# Tuning a nanobody against YffB

The target is the putative HTH-type transcriptional regulator YffB, from Bacilli.

Target sequence: MKLSSGWEQSVYVLLILARLPENRTMSSIALANRLKVSPSYLKKIIKSLVDEGLLRSTPGKNGGFSLNKELHDISFYDVFLAIEGRGRIFQSQGLLQNFIGSESGKAKRCAITSALDEIENTLVRTLSNVSLAQVADETQYNYNLGYLDEWIDEMD

Starting nanobody, numbered sequentially rather than by an antibody scheme: QLQLVESGGGLVQAGGSLRLSCTASGSTYAMGWFRQGPGKEREFVAYISLKSGRTYYADSVKGRFTISRDNAKNTLYLQMNSLKSEDTAVYYCAASNSPFSRRKVWGKGTRVTVSS

Predicted structure:
Amino acid sequence: MKLSSGWEQSVYVLLILARLPENRTMSSIALANRLKVSPSYLKKIIKSLVDEGLLRSTPGKNGGFSLNKELHDISFYDVFLAIEGRGRIFQSQGLLQNFIGSESGKAKRCAITSALDEIENTLVRTLSNVSLAQVADETQYNYNLGYLDEWIDEMD
Amino acid sequence: QLQLVESGGGLVQAGGSLRLSCTASGSTYAMGWFRQGPGKEREFVAYISLKSGRTYYADSVKGRFTISRDNAKNTLYLQMNSLKSEDTAVYYCAASNSPFSRRKVWGKGTRVTVSS
Repeated sequence: MKLSSGWEQSVYVLLILARLPENRTMSSIALANRLKVSPSYLKKIIKSLVDEGLLRSTPGKNGGFSLNKELHDISFYDVFLAIEGRGRIFQSQGLLQNFIGSESGKAKRCAITSALDEIENTLVRTLSNVSLAQVADETQYNYNLGYLDEWIDEMD
Repeated sequence: QLQLVESGGGLVQAGGSLRLSCTASGSTYAMGWFRQGPGKEREFVAYISLKSGRTYYADSVKGRFTISRDNAKNTLYLQMNSLKSEDTAVYYCAASNSPFSRRKVWGKGTRVTVSS
């Protein structure tokens, strides 16, 4: 399993939209141009973020997208769910019984499934413990955002 | 209307210590200290997220300055140790109401002078 490019693009979309002045929105095409990514793919990503309640879509002439939650209420796991789906990360085939060759395999905990469950639980816990507010704080204090802010102001 | 009131500035000899305070009149997401030395632009000194408690420091002050907050008093502190003449500046308290916001509310500043 790997995190898709859609997950990374989603994080940067959320950070750009967090930088907008109050009551401003931004189009998916403007976001795709800034990130230099596929507009059609980014539209799918943005739809997923809207469907999961992370973004708000505003219709009309001055419409576009904006945040629907404060960054401190959005975790990496929230973004993971929106992009990768709400299902289990791995799906057991139940092969232990076949490997053992008897019914005793049904009664025993599979070491392979247990290891994969632990990996999934650790991933979920780690993603849940990182908020986008933490990422935003580290970004604004480690990097000069002046060029981003100028670009945002020019799009006005 | 959020207001920030700094105190604790003054004259101190090099190598000495000083503690700045900033009291906020309302809730904030984050607070920090900036400073402006003679003939220089205002620069970042230290920052604390009030939700997470994470702290950040400019390289020039790491290991010498400590930022902290008393949530019950709505007061931000900057403990400045091992002061150097280049720390001479007007120190400004700043607050942000949301993460990543470009807008800050500023205090009036408090002057710190470090003498040789």

All structures and binding effects described here are computed, not measured.

## Ser49 to Val, Phe100 to Val, Arg102 to Gly

The starting nanobody, our first parent, cannot be placed reliably on YffB, so its contacts are unknown. What happens with valines at 49 in its second binding loop (CDR2) and 100 in its third (CDR3), plus glycine at 102?

Result: The combination is predicted to be damaging. The mutant's placement is also uncertain, so contacts cannot explain why.

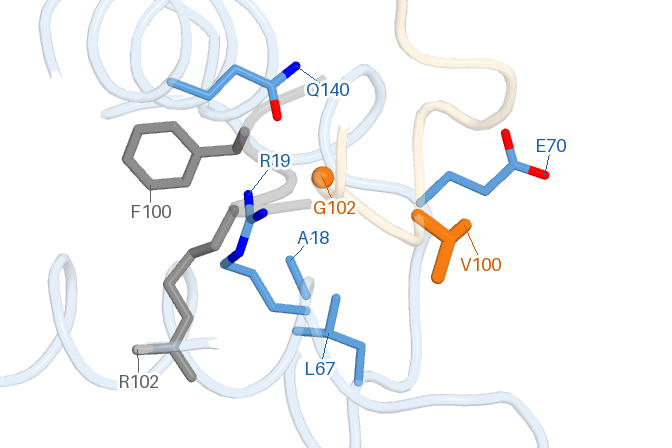
Phe100 to Val and Arg102 to Gly near target Arg19 and Glu70, with the parent overlaid on the mutant's pose (old side chains gray, new orange, target blue). In every panel, a dashed line is a polar contact in that particular model; the description keeps to bonds found in a majority of the models.

## Tyr47 to Asp, Phe100 to Val

How does Val100 fare alongside an acid replacing binder Tyr47, at the edge of CDR2?

Result: This pair is also predicted to be damaging, and no dependable binding mode emerges.

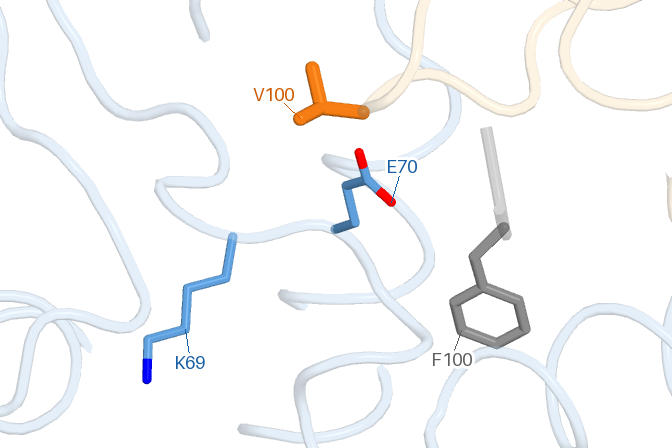
Phe100 to Val near target Lys69 and Glu70, with the parent overlaid on the mutant's pose.

## Phe100 to Ile, Arg102 to Glu

What if CDR3 takes a branched isoleucine at 100 and reverses its charge at 102?

Result: A damaging effect is predicted. With the geometry unresolved, the cause is unclear.

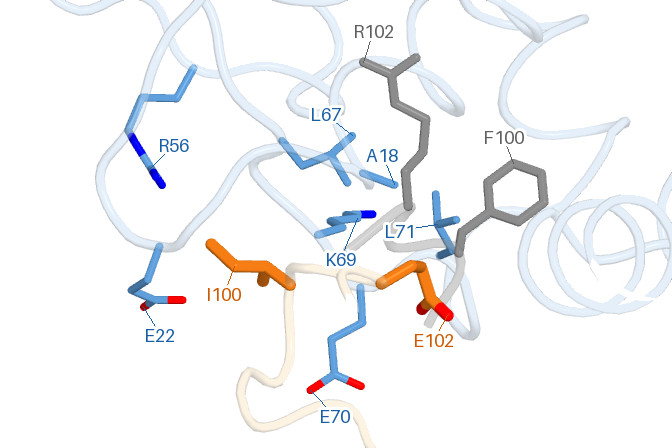
Phe100 to Ile and Arg102 to Glu near target Glu22 and Glu70, with the parent overlaid on the mutant's pose.

## Tyr47 to Ile, Phe100 to Tyr, Arg102 to His

Does the binder benefit from rings at both 100 and 102, with isoleucine at 47?

Result: These replacements are predicted to be damaging, again without trustworthy contacts to interpret.

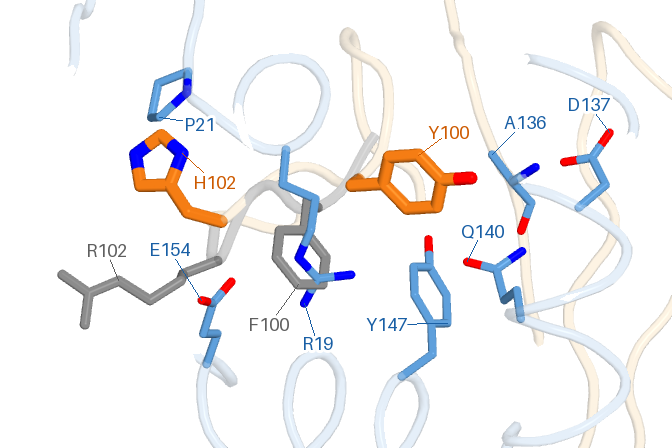
Phe100 to Tyr and Arg102 to His near target Arg19 and Gln140, with the parent overlaid on the mutant's pose.

## Ser98 to Lys

What does a long, positive side chain do in place of CDR3's small Ser98?

Result: It is predicted to be tolerated, with little change, and the parent stays. Lys98 only grazes target Glu22 and Glu70, perhaps too loosely to profit from their opposite charge.

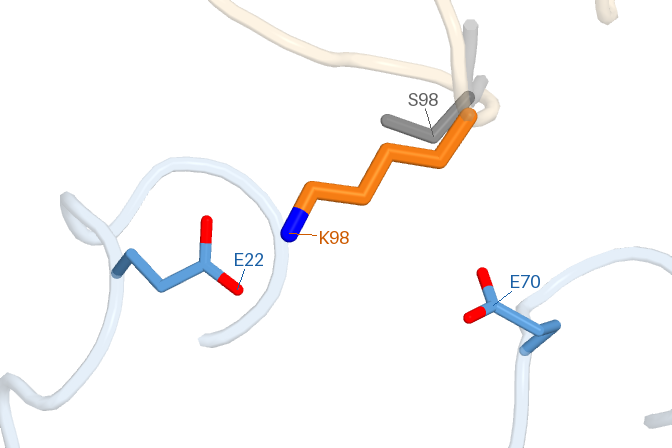
Ser98 to Lys beside target Glu22 and Glu70.

## Pro99 to Gly

Proline restricts a backbone, while glycine frees it. How does CDR3 respond to this exchange?

Result: Glycine is predicted to be damaging. The binder's position remains doubtful, though a looser loop may be costlier to order.

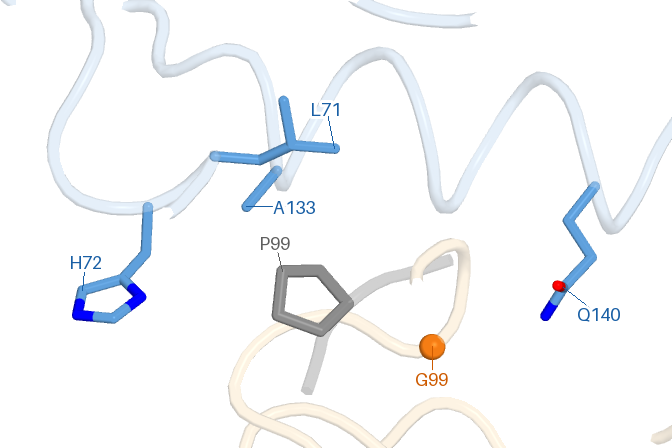
Pro99 to Gly near target Leu71 and Ala133.

## Ala30 to Gly, Phe100 to Leu

What follows from trimming Ala30, in the first binding loop (CDR1), while putting leucine at 100?

Result: Together they are predicted to be damaging. No reliable complex shows which is responsible.

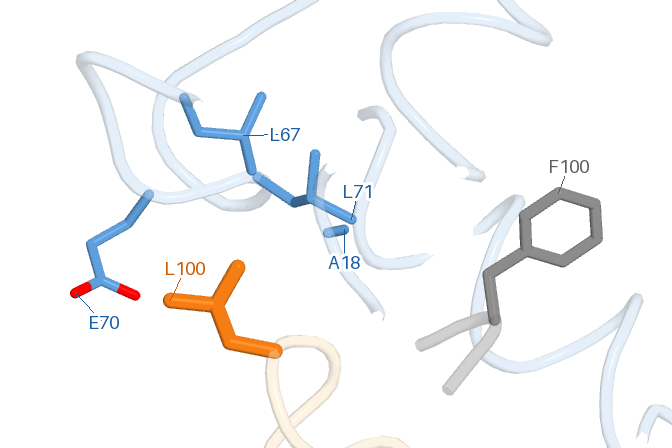
Phe100 to Leu near target Ala18 and Leu71, with the parent overlaid on the mutant's pose.

## Ser96 to Gln

Binder Ser96 lies near the beginning of CDR3. Does a longer polar side chain matter here?

Result: The replacement is predicted to be advantageous, and this mutant becomes the parent. The binder now has a credible placement, with Gln96 hydrogen bonding to Gln140 on a target helix. Glutamine probably spans a gap that serine cannot.

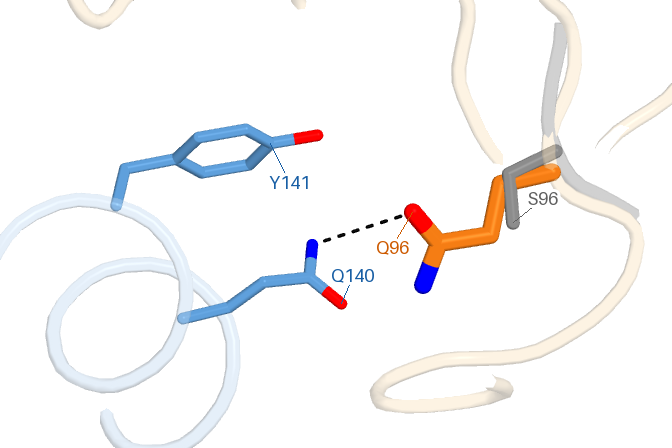
Ser96 to Gln beside target Gln140 and Tyr141.

## Lys104 to Ser

Lys104, late in CDR3, only brushes target Gln140 and Tyr141. Can serine take its place?

Result: Shortening it is predicted to be damaging, and the placement turns uncertain again. Such light contacts do not readily explain the loss.

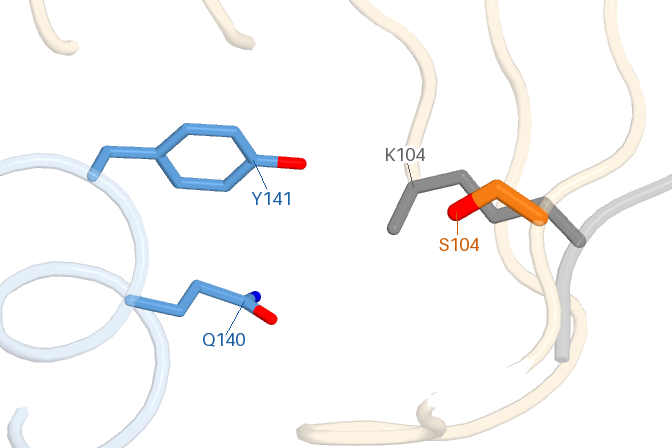
Lys104 to Ser near target Gln140 and Tyr141.

## Tyr47 to Leu

Binder Tyr47 rests against target Asp137 and Tyr141 and hydrogen bonds to the aspartate. How does a purely hydrophobic leucine compare?

Result: It is predicted to be severely damaging, leaving no clear binding mode. Leucine lacks both the ring and the hydroxyl, and either may matter.

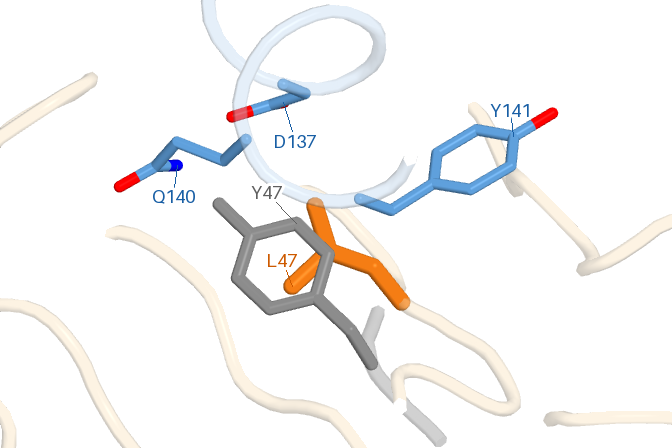
Tyr47 to Leu near target Asp137 and Tyr141.

## Tyr47 to Arg

Arginine could offer a positive charge to target Asp137, the hydrogen bond partner of binder Tyr47. Does it suit the site?

Result: Here too the predicted effect is severely damaging, and the complex becomes ill-defined. Taken with leucine, this suggests that tyrosine's flat shape and polar tip matter more than hydrophobicity or charge alone.

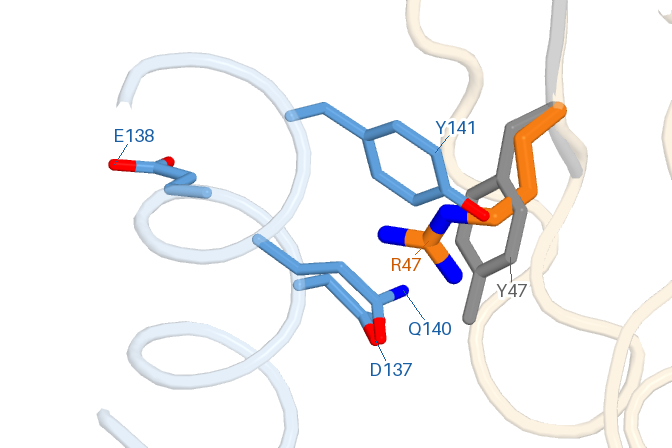
Tyr47 to Arg near target Asp137 and Tyr141, with the mutant overlaid on the parent's pose.

## Ser98 to Lys, Phe100 to Met

Binder Ser98 scarcely reaches target Glu70. Binder Phe100 nestles among target Leu15, Ala18, Arg19, Ala136, Thr139, Gln140 and Leu145, with a backbone hydrogen bond to Arg19. What do lysine and methionine do here?

Result: The pair is predicted to be advantageous and is carried forward. Lys98 forms salt bridges with target Glu22 and Glu70. Met100 keeps most of the packing and the Arg19 bond, and adds a backbone hydrogen bond to target Gln140. Binder Gln96 also gains a bond to target Tyr141.

Flexible methionine may fit this largely hydrophobic patch more comfortably. Lysine made little difference earlier, so it may need Gln96 or Met100 to position it, but neither new residue can be credited alone.

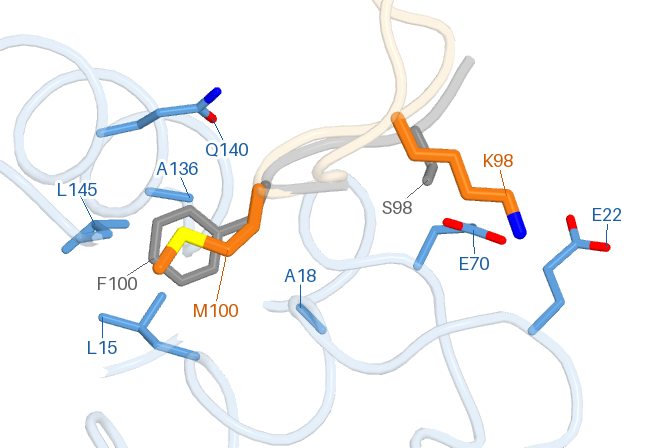
Ser98 to Lys and Phe100 to Met among target Leu15, Glu22, Glu70 and Gln140.

## Ala30 to Gly

Binder Ala30 makes no lasting contact with YffB. What happens when losing its methyl group is the only change?

Result: An advantageous effect is predicted, and Gly30 joins the parent. It has no steady contact either, but neighboring Tyr29 now leans on target Ala133, while binder Tyr47 loses its hydrogen bond to target Asp137. Glycine may let CDR1 settle differently. The earlier setback involving Gly30 could reflect Leu100 or the different parent.

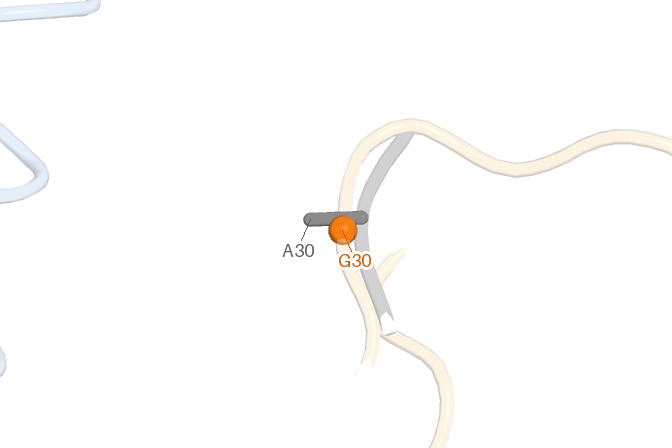
Ala30 to Gly, with no target residue close enough to draw.

## Lys98 to Ala, Ser101 to Leu, Arg102 to Trp

In CDR3, Lys98 pairs with target Glu22 and Glu70, and Ser101 skims target Ala18, Arg19 and Gln140. Binder Arg102 forms salt bridges with target Asp149 and Asp153 but lies against the like-charged Arg19. How do three hydrophobic replacements fare?

Result: They are predicted to be strongly damaging, and the binder loses its defined placement. Removing salt bridges to both acidic patches is a likely cause, although the added bulk could also interfere.

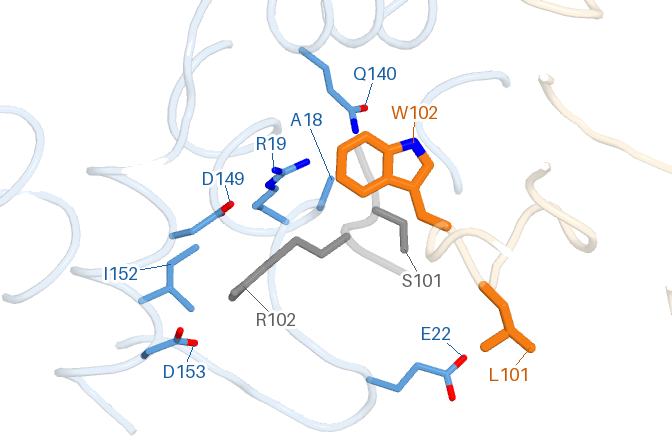
Ser101 to Leu and Arg102 to Trp near target Arg19, Asp149 and Asp153, with the mutant overlaid on the parent's pose.

## Lys104 to Arg

Binder Lys104 still makes only glancing contact with target Gln140 and Tyr141. Does another positive side chain change anything?

Result: Arginine is predicted to be tolerated, with no clear gain, so the parent keeps lysine. Arg104 does add a hydrogen bond to target Tyr141. Given the serine mutant, length or charge may count for more than that bond.

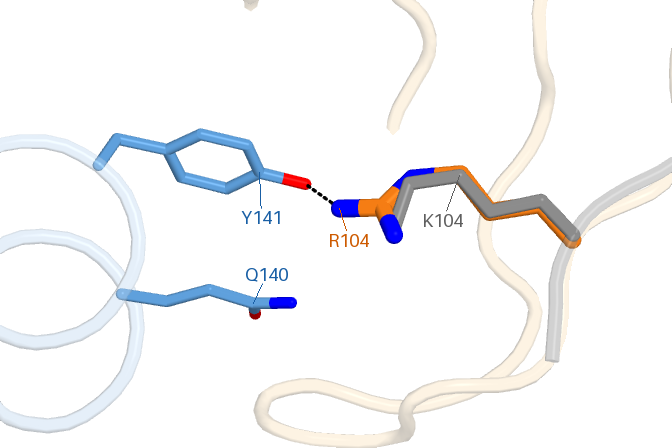
Lys104 to Arg beside target Gln140 and Tyr141.

## Lys51 to Gln, Arg54 to Asn, Asn97 to Leu

In CDR2, Lys51 lies against target His72, and Arg54 lightly meets target Gln134 and Glu138. Asn97 in CDR3 has no persistent target contact. What comes of removing two charges and adding a leucine?

Result: The trio is predicted to be advantageous and gives the new parent. Gln51 just reaches target His72 and Ala133, Asn54 grazes target Gln134, and Leu97 has no steady partner on YffB. These contacts do not explain the gain, which cannot be assigned to one replacement.

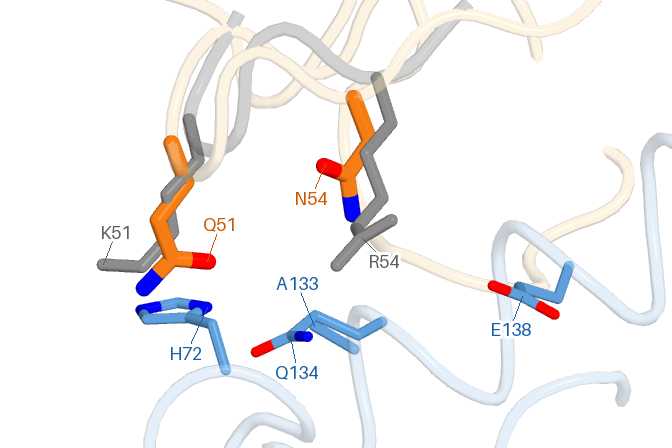
Lys51 to Gln and Arg54 to Asn near target His72, Ala133, Gln134 and Glu138.

## Gln96 to Ser, Lys98 to Ser, Met100 to Phe

In CDR3, Gln96 bonds to target Gln140 and Tyr141, Lys98 pairs with target Glu22 and Glu70, and Met100 covers the patch around target Leu15. With the other loops now altered, how do the three original residues perform?

Result: Restoring them is predicted to be highly damaging, so the parent stands. The serines lose those hydrogen bonds and salt bridges. Binder Tyr47 also stops packing against target Asp137, and binder Ser101 loses a backbone hydrogen bond to target Gln140.

Phe100 packs more widely than methionine, and binder Tyr56 and Arg103 gain links to target Glu138 and Glu22, respectively. These gains apparently cannot make up for the lost polar network.

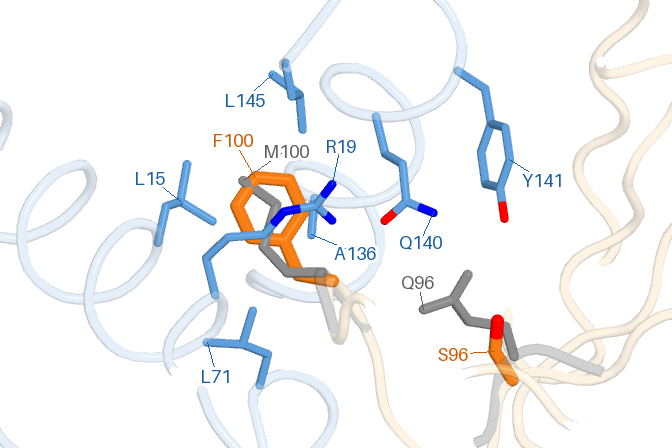
Gln96 to Ser and Met100 to Phe among target Leu15, Arg19, Gln140 and Tyr141.

## What YffB wants from a binder

The best design carries Ala30 to Gly, Lys51 to Gln, Arg54 to Asn, Ser96 to Gln, Asn97 to Leu, Ser98 to Lys and Phe100 to Met. Together they are predicted to be greatly advantageous over the start, with a confidently modelled interface.

Final sequence: QLQLVESGGGLVQAGGSLRLSCTASGSTYGMGWFRQGPGKEREFVAYISLQSGNTYYADSVKGRFTISRDNAKNTLYLQMNSLKSEDTAVYYCAAQLKPMSRRKVWGKGTRVTVSS

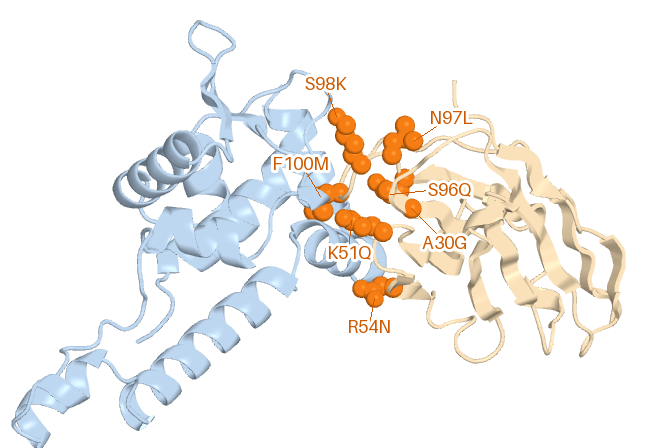
The final complex, with the target pale blue, the binder pale orange and side chains that differ from the start as orange spheres.

The predictions favor a CDR3 with a hydrophobic center between two positive charges. Binder Met100 sits among target Leu15, Ala18, Arg19, Ala136 and Leu145, and binder Pro99 rests on target Leu71 and Ala133. On either side, binder Lys98 meets target Glu22 and Glu70, and binder Arg102 meets target Asp149 and Asp153.

Along the target helix bearing Asp137, Gln140 and Tyr141, the predictions favor polar reach and aromatic rings. Binder Gln96 and Ser101 supply hydrogen bonds, while binder Tyr29, Phe44, Tyr47 and Tyr56 lie against the helix. Glycine at binder position 30 appears to help indirectly.

In the binder, the predictions disfavor leucine or arginine at 47, glycine at 99, serine at 96 or 104, and making 98, 101 and 102 hydrophobic together. They also suggest judging each replacement in its own parent, because an extra contact does not always improve predicted binding.